# Designing a helical minibinder against an HMA domain

The starting design is a 94-residue minibinder that lays its second and third helices across the β-sheet of its target, an HMA domain-containing protein from Rhodobacterales.

Target sequence: MKTLMIFSVPKMTCGHCISAIEKGIKAKGPSAVIATDLDLYLVTVQSTLEQAAVRQTIVDAGYDASVA

Starting binder sequence: MSELLEAAREEMRRVEDLLRELEERFESSPFPELRRYFRMLKSAFRFLRRPLEKVTSAEDAADVLHSAIQLYNMLKAAEAALEAAEAEEEAANN

Structure prediction before any mutation:
Amino acid sequence: MKTLMIFSVPKMTCGHCISAIEKGIKAKGPSAVIATDLDLYLVTVQSTLEQAAVRQTIVDAGYDASVA
Amino acid sequence: MSELLEAAREEMRRVEDLLRELEERFESSPFPELRRYFRMLKSAFRFLRRPLEKVTSAEDAADVLHSAIQLYNMLKAAEAALEAAEAEEEAANN
């Protein structure tokens, strides 16, 4: 069962950032659906992955993330 | 599959109705963190609407239903937070 996860990523400012985050999450959960909002600095994820694992993946990509 | 799809559609409708009910209160409020949070929930709603339109399996319908229920609960929590913030502001002004 996929769950909805919302992360605030204040340093996410460009498409390059988005690509890195999406690649990291997809590598761990290929079925993940991801959207980003550059006006709100928001990453929204629907996945079977754990919320903590997704947050850590964003952090590992180089961007601080907090659960919204 | 039609029962799950209809349940998902109904829950998304409940989310949309609640978003519309709350929008003026949040957008006109003096609490920038709450305004931002409400906008984040609206963005998540738009994110879910796309897969709902494309659902072809019971599994996908169940995923949308579950996510819509989560979002509804998040909106109710945001409403409570706004009410608490408004009450504190009222007490401070009086």

On helix 2, the binder's Phe47 rests among the target's Leu4, Val33, Ile34, Ala35, Thr44, Val45 and Gln46. Nearby, binder residues Arg36 and Ser43 hydrogen-bond to the target's Ser8 and Asp37, respectively. Helix 3 follows the target's N-terminal residues, using Asp63, His66, Ser67 and Gln70.

All structures and effects described here come from computation, and none is measured. Each round alters the best design so far, called the baseline, and is compared with it.

## Round 1: R39K, F47Y, D63R and Q70R

In the binder, Arg39 leans on the target's Leu40 and Phe47 covers the sheet, while Asp63 and Gln70 hydrogen-bond to the target backbone at Lys2 and Leu4. Where these four substitutions are made, predicted affinity falls sharply, and they are discarded. The variant cannot be placed reliably on the target, so its contacts are unknown and no single substitution can be blamed.

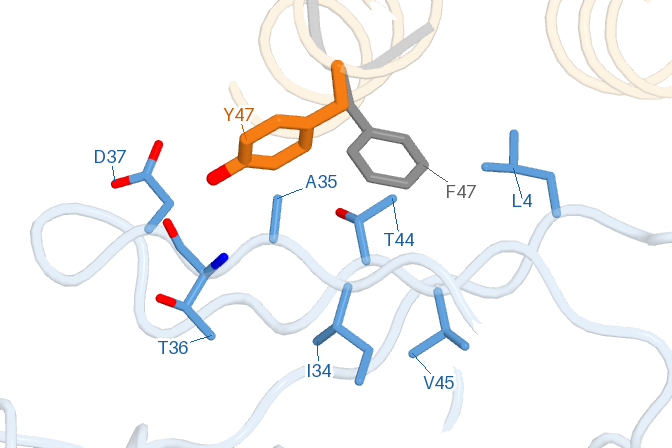
F47Y, with the variant laid onto the earlier pose near target Leu4, Ala35 and Thr44, showing the old side chain in gray, the new in orange and target residues in blue. The close-ups each come from a single predicted structure, whose polar contacts are dashed; a bond that most other predictions lack is treated as absent in the text.

## Round 2: L34A

The binder's Leu34, on helix 2, has no regular contact with the target. For L34A, predicted binding is about level, so leucine stays. Alanine makes no contact either, which suggests this side chain matters little to the interface.

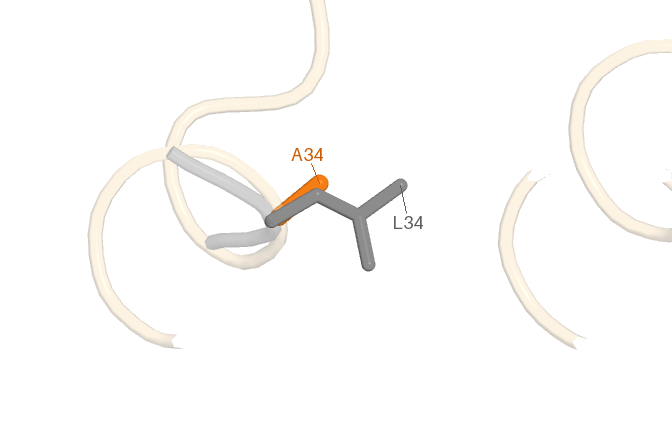
L34A, with no target residue close enough to draw.

## Round 3: V55A

The binder's Val55 lies in a loop, clear of the target. The predicted effect of V55A on binding is positive, and it enters the baseline. Ala55 is also out of reach. Elsewhere, binder Met40 gains the target's Ile6, while Tyr37 and Gln70 lose touch with the target's Ala68 and Thr3. These shifts do not clearly explain the gain.

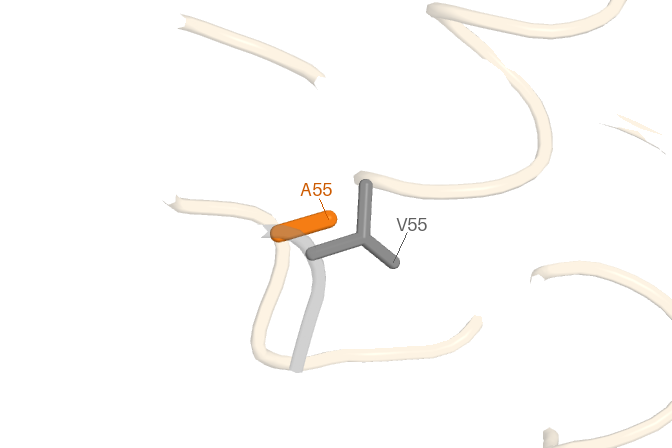
V55A, with no target residue near enough to appear.

## Round 4: R39L, F47L, H66Q and S67D

Besides Arg39 and Phe47, this round replaces binder His66, which meets the target's Met1, Lys2 and Thr3, and Ser67, which hydrogen-bonds to its Gln46. The set is predicted to impair binding severely and is dropped. No trustworthy complex emerges. Leucine may cover too little of the sheet at position 47, but the other substitutions could also be responsible.

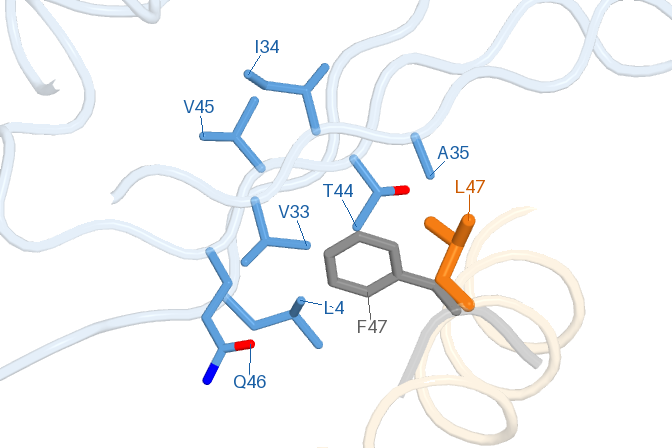
F47L beside target Leu4, Val33, Ala35 and Thr44.

## Round 5: P51L

The binder's Pro51, in helix 2, only grazes the target's Val33 and Gln46. Following P51L, the binder is expected to hold the target more tightly, and the substitution is kept. Leucine settles against both residues, although binder Met40 loses Ile6. The longer nonpolar side chain plausibly fills a gap, and removing proline may also steady the helix.

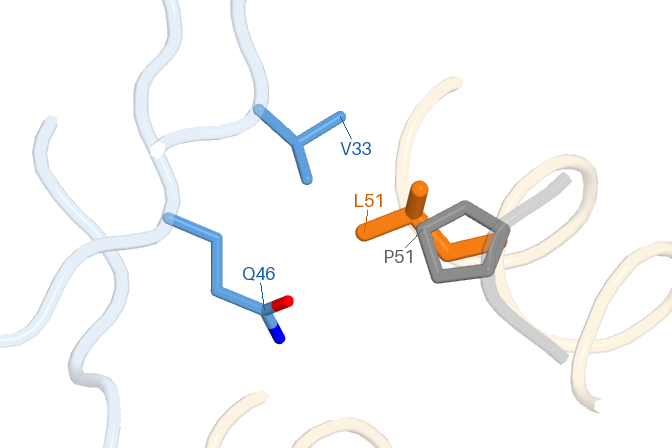
P51L next to target Val33 and Gln46.

## Round 6: F47W

The binder's Phe47 now touches the target's Leu4, Val33, Ala35 and Thr44 through Gln46. Where F47W is made, modelled affinity drops, so phenylalanine remains. Tryptophan reaches the target's Ile34 but loses Leu4, and binder Leu51 parts from Val33 and Gln46. The larger ring seems to disrupt its neighbour's fit.

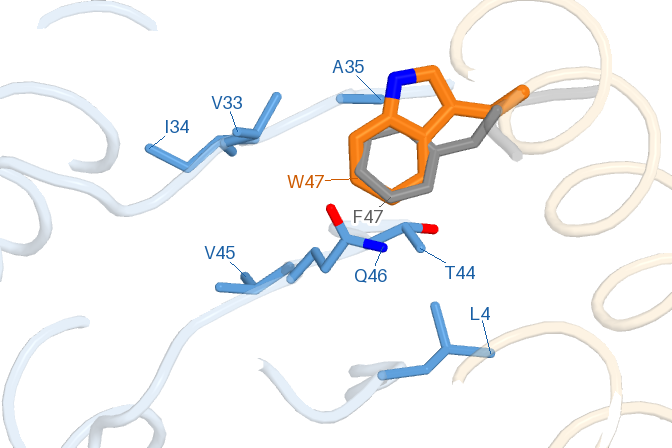
F47W among target Leu4, Val33, Ile34, Ala35 and Thr44 through Gln46.

## Round 7: L51I

The binder's Leu51 lies against the target's Val33 and Gln46. For L51I, computed binding is essentially unchanged, and the baseline keeps leucine. Isoleucine meets the same residues, so size and hydrophobicity appear to matter more here than branching.

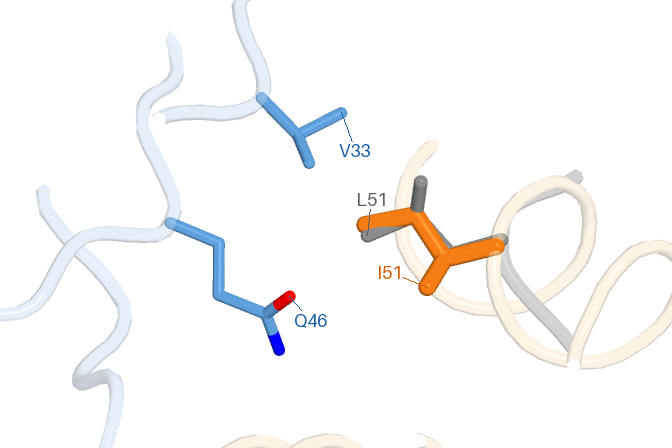
L51I beside target Val33 and Gln46.

## Round 8: S43L, A62E, S67Q and Q70E

Binder residues Ser43, Ser67 and Gln70 hydrogen-bond to the target's Asp37, Gln46 and Leu4 backbone, respectively, while Ala62 has no partner. The predicted effect of these substitutions is strongly negative, and none is retained.

Leu43 touches the target's Asp37 and Leu40 but cannot supply serine's hydrogen bond. Glu62 reaches the target's Met1, and Gln67 keeps the Gln46 bond while adding Lys2 and Leu4. Glu70 disengages, perhaps because glutamate lacks glutamine's hydrogen-bond donor. The binder's Arg36, Arg39 and Ala44 also lose contacts. The damage has several candidate causes, and the new contacts evidently do not offset it.

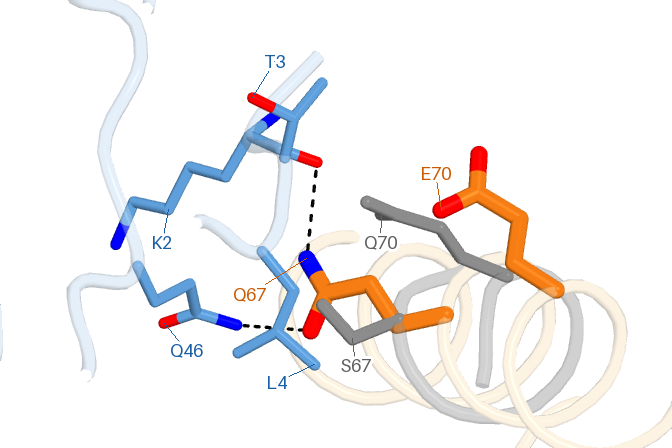
S67Q and Q70E near target Lys2, Thr3, Leu4 and Gln46.

## Round 9: S67E

The binder's Ser67 hydrogen-bonds to the target's Gln46. S67E probably impairs binding and is set aside. Glutamate preserves that bond and also touches the target's Thr3 and Leu4. However, binder Asp63 loses its backbone bond to Gln46, His66 loses Thr3, and Ala44 loses Ile6. A longer, charged side chain may crowd this close-fitting spot.

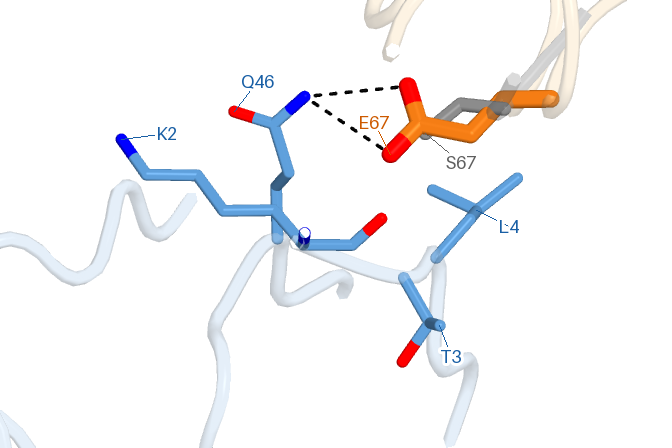
S67E near target Lys2, Thr3, Leu4 and Gln46.

## Round 10: L48F

The binder's Leu48 touches the target's Leu4. Following L48F, the binder is predicted to bind far less tightly, so leucine stays. Phe48 adds the target's Val33 and Gln46, but binder Phe47 loses Leu4, Val45 and Gln46. The two rings appear to compete for one patch.

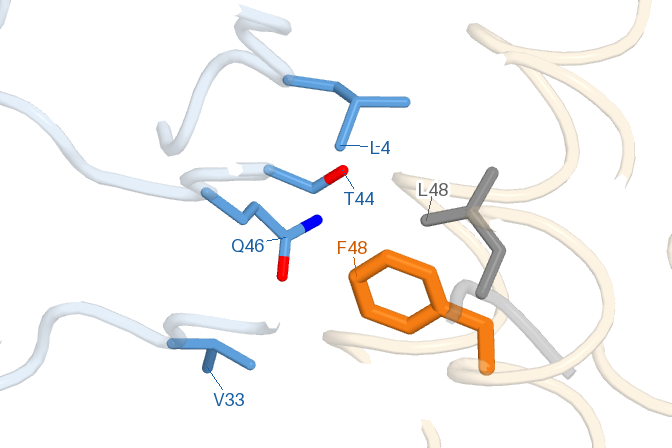
L48F beside target Leu4, Val33, Thr44 and Gln46.

## Round 11: R39Q, M40L, L71F and M74K

Binder Arg39 rests on the target's Leu40, and Met40 on its Leu42 and Ala68. Binder Leu71 brushes the target's Leu4, and Met74 contacts its Ile6. Where these substitutions are made, predicted affinity declines, and the baseline stands.

Gln39 scarcely reaches the target's Leu40, and the new leucine at binder position 40 trades Ala68 for that same residue. Phe71 meets the target's Leu4 and Ile6, while Lys74 keeps Ile6 and bonds to the Ala68 backbone. Binder Arg36 loses Ser8 and Leu48 loses Leu4, which may outweigh the additions.

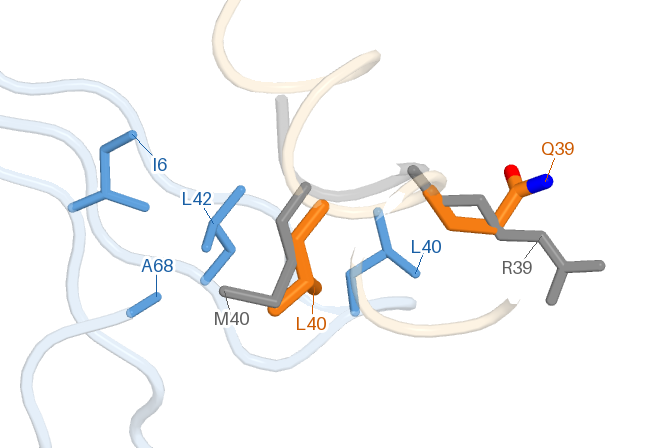
M40L and R39Q near target Ile6, Leu40, Leu42 and Ala68.

## Round 12: E10R, Y37K, A84V and A87R

The binder's Tyr37 lies against the target's C-terminal Ala68 in the current baseline, whereas Glu10, Ala84 and Ala87 make no lasting contact. For this set, predicted binding is higher, and all four are carried forward. Only Lys37 engages the target, hydrogen-bonding to the Ala68 backbone. A flexible amine suits exposed backbone oxygens, but the other substitutions may contribute through charge or folding, so the credit cannot be assigned.

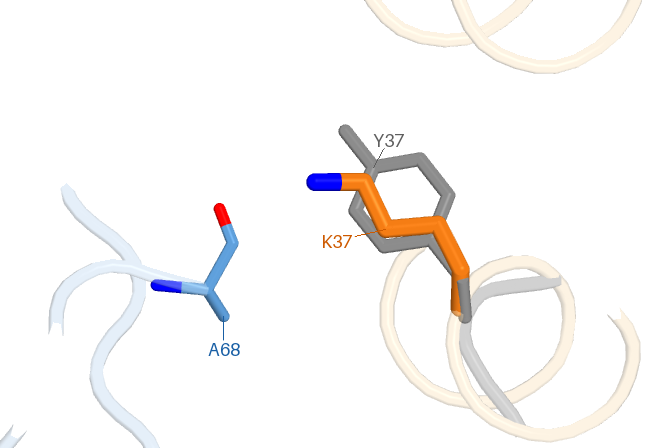
Y37K beside target Ala68.

## Round 13: H66K

The binder's His66 touches the target's Met1 and Thr3. The computed effect of H66K is negative, so histidine is retained. Lysine keeps Met1 but loses Thr3, suggesting that the compact ring fits this stretch better than a flexible chain does.

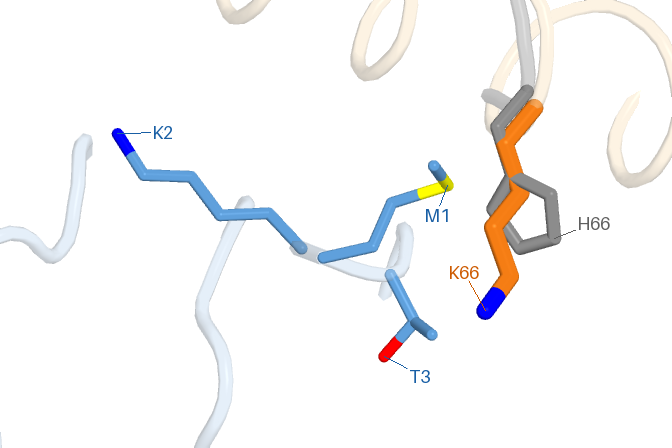
H66K near target Met1, Lys2 and Thr3.

## Round 14: L51F

The binder's Leu51 still contacts the target's Val33 and Gln46. L51F is predicted to weaken binding greatly and is rejected. Phenylalanine touches both residues, but binder Phe47 loses the target's Val45. Crowding is plausible, although so small a contact change does not fully explain so large a drop.

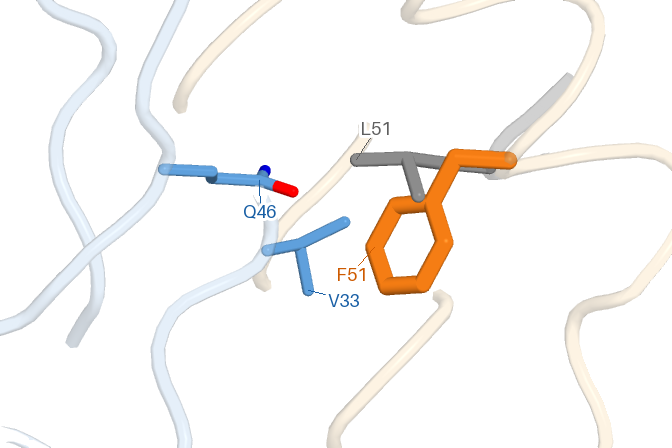
L51F against target Val33 and Gln46.

## Round 15: P32A

The binder's Pro32, early in helix 2, does not engage the target. Following P32A, the binder is expected to bind about as tightly as the baseline, which keeps proline. Alanine stays clear too, and proline is often well tolerated near the start of a helix.

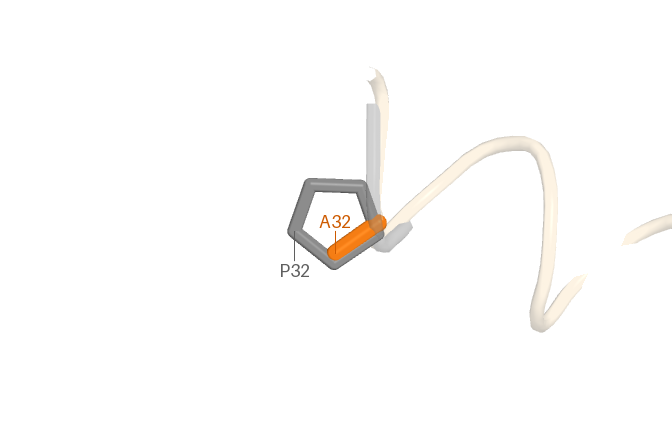
P32A, with no target residue within drawing range.

## Round 16: R36K, L41I, F47M and R50E

Binder Arg36 hydrogen-bonds to the target's Ser8 and Leu40 backbone, and Phe47 spans the sheet. Binder Leu41 and Arg50 just skim the target's Ile6 and Ala35. Where these substitutions are made, modelled affinity falls, and they are not kept.

Lys36 forms neither hydrogen bond, Met47 retains only the target's Ala35 and Thr44, and Ile41 and Glu50 lose contact. Binder Leu48 and Leu51 also give up contacts. The missing bonds and reduced coverage are likely contributors, though neither is isolated.

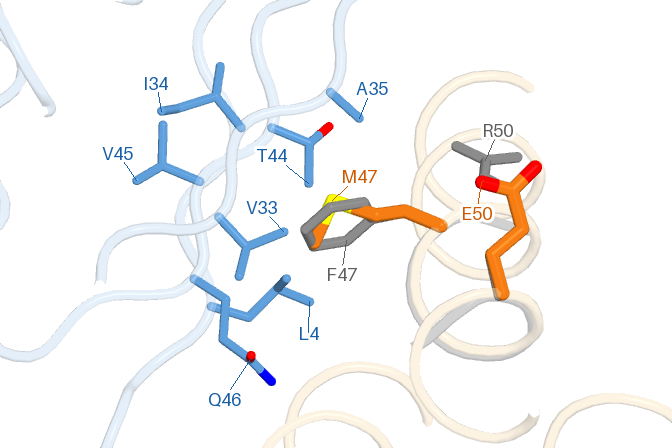
F47M and R50E near target Leu4, Val33, Ala35 and Thr44.

## Round 17: F38Y

The binder's Phe38, on helix 2, has no consistent target partner. For F38Y, predicted binding is steady, and the baseline is unchanged. The added hydroxyl finds no partner on the target either.

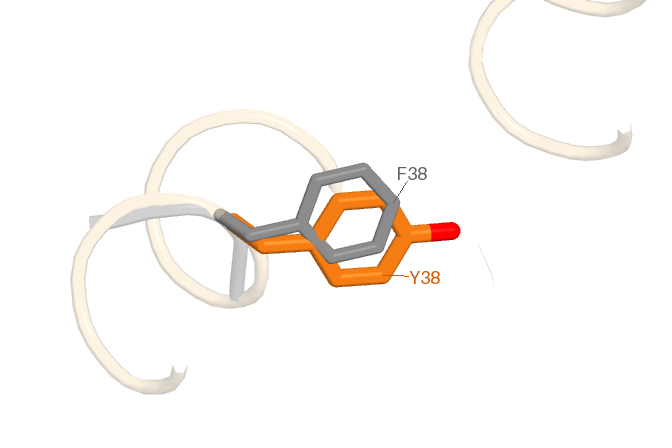
F38Y, with no target residue close enough to show.

## The final design

The best design is the one from round 12, carrying E10R, Y37K, P51L, V55A, A84V and A87R. It is predicted to bind far better than the start, with a confidently modelled interface that includes a salt bridge from binder Arg46 to target Asp37.

Final binder sequence: MSELLEAARREMRRVEDLLRELEERFESSPFPELRRKFRMLKSAFRFLRRLLEKATSAEDAADVLHSAIQLYNMLKAAEAALEVAEREEEAANN

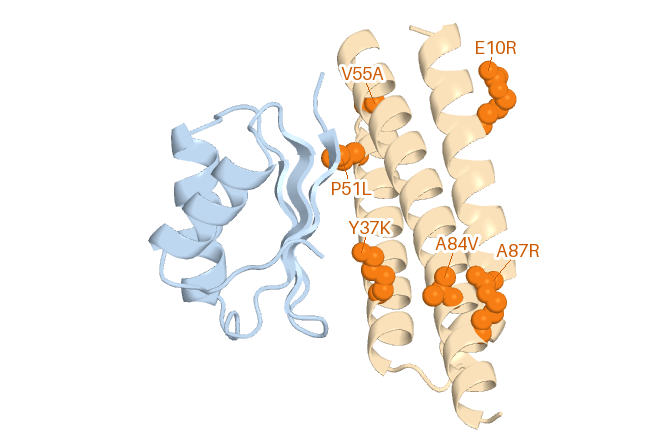
The final complex, with the target in pale blue, the binder in pale orange and the side chains that differ from the start as orange spheres.

## What this target wants from a binder

The predictions favor one aromatic anchor, binder Phe47, on the target's sheet around Leu4, Val33, Ala35 and Thr44. Beside it they favor medium aliphatic side chains: leucine at binder position 48, and leucine or isoleucine at 51. Extra bulk is best avoided here, since tryptophan at 47 and phenylalanine at 48 or 51 each lower predicted binding.

Along the target's N-terminal stretch and Gln46, the predictions favor binder His66 over lysine and the small Ser67 over glutamate. The preferred design also keeps hydrogen bonds from binder Arg36, Lys37, Ser43, Asp63 and Gln70, plus packing from Arg39 and Met40, although these positions change only in groups. Away from the interface, alanine is favored over valine at binder position 55, for unclear reasons. Above all, the predictions favor side chains that fill a gap without dislodging the contacts around them.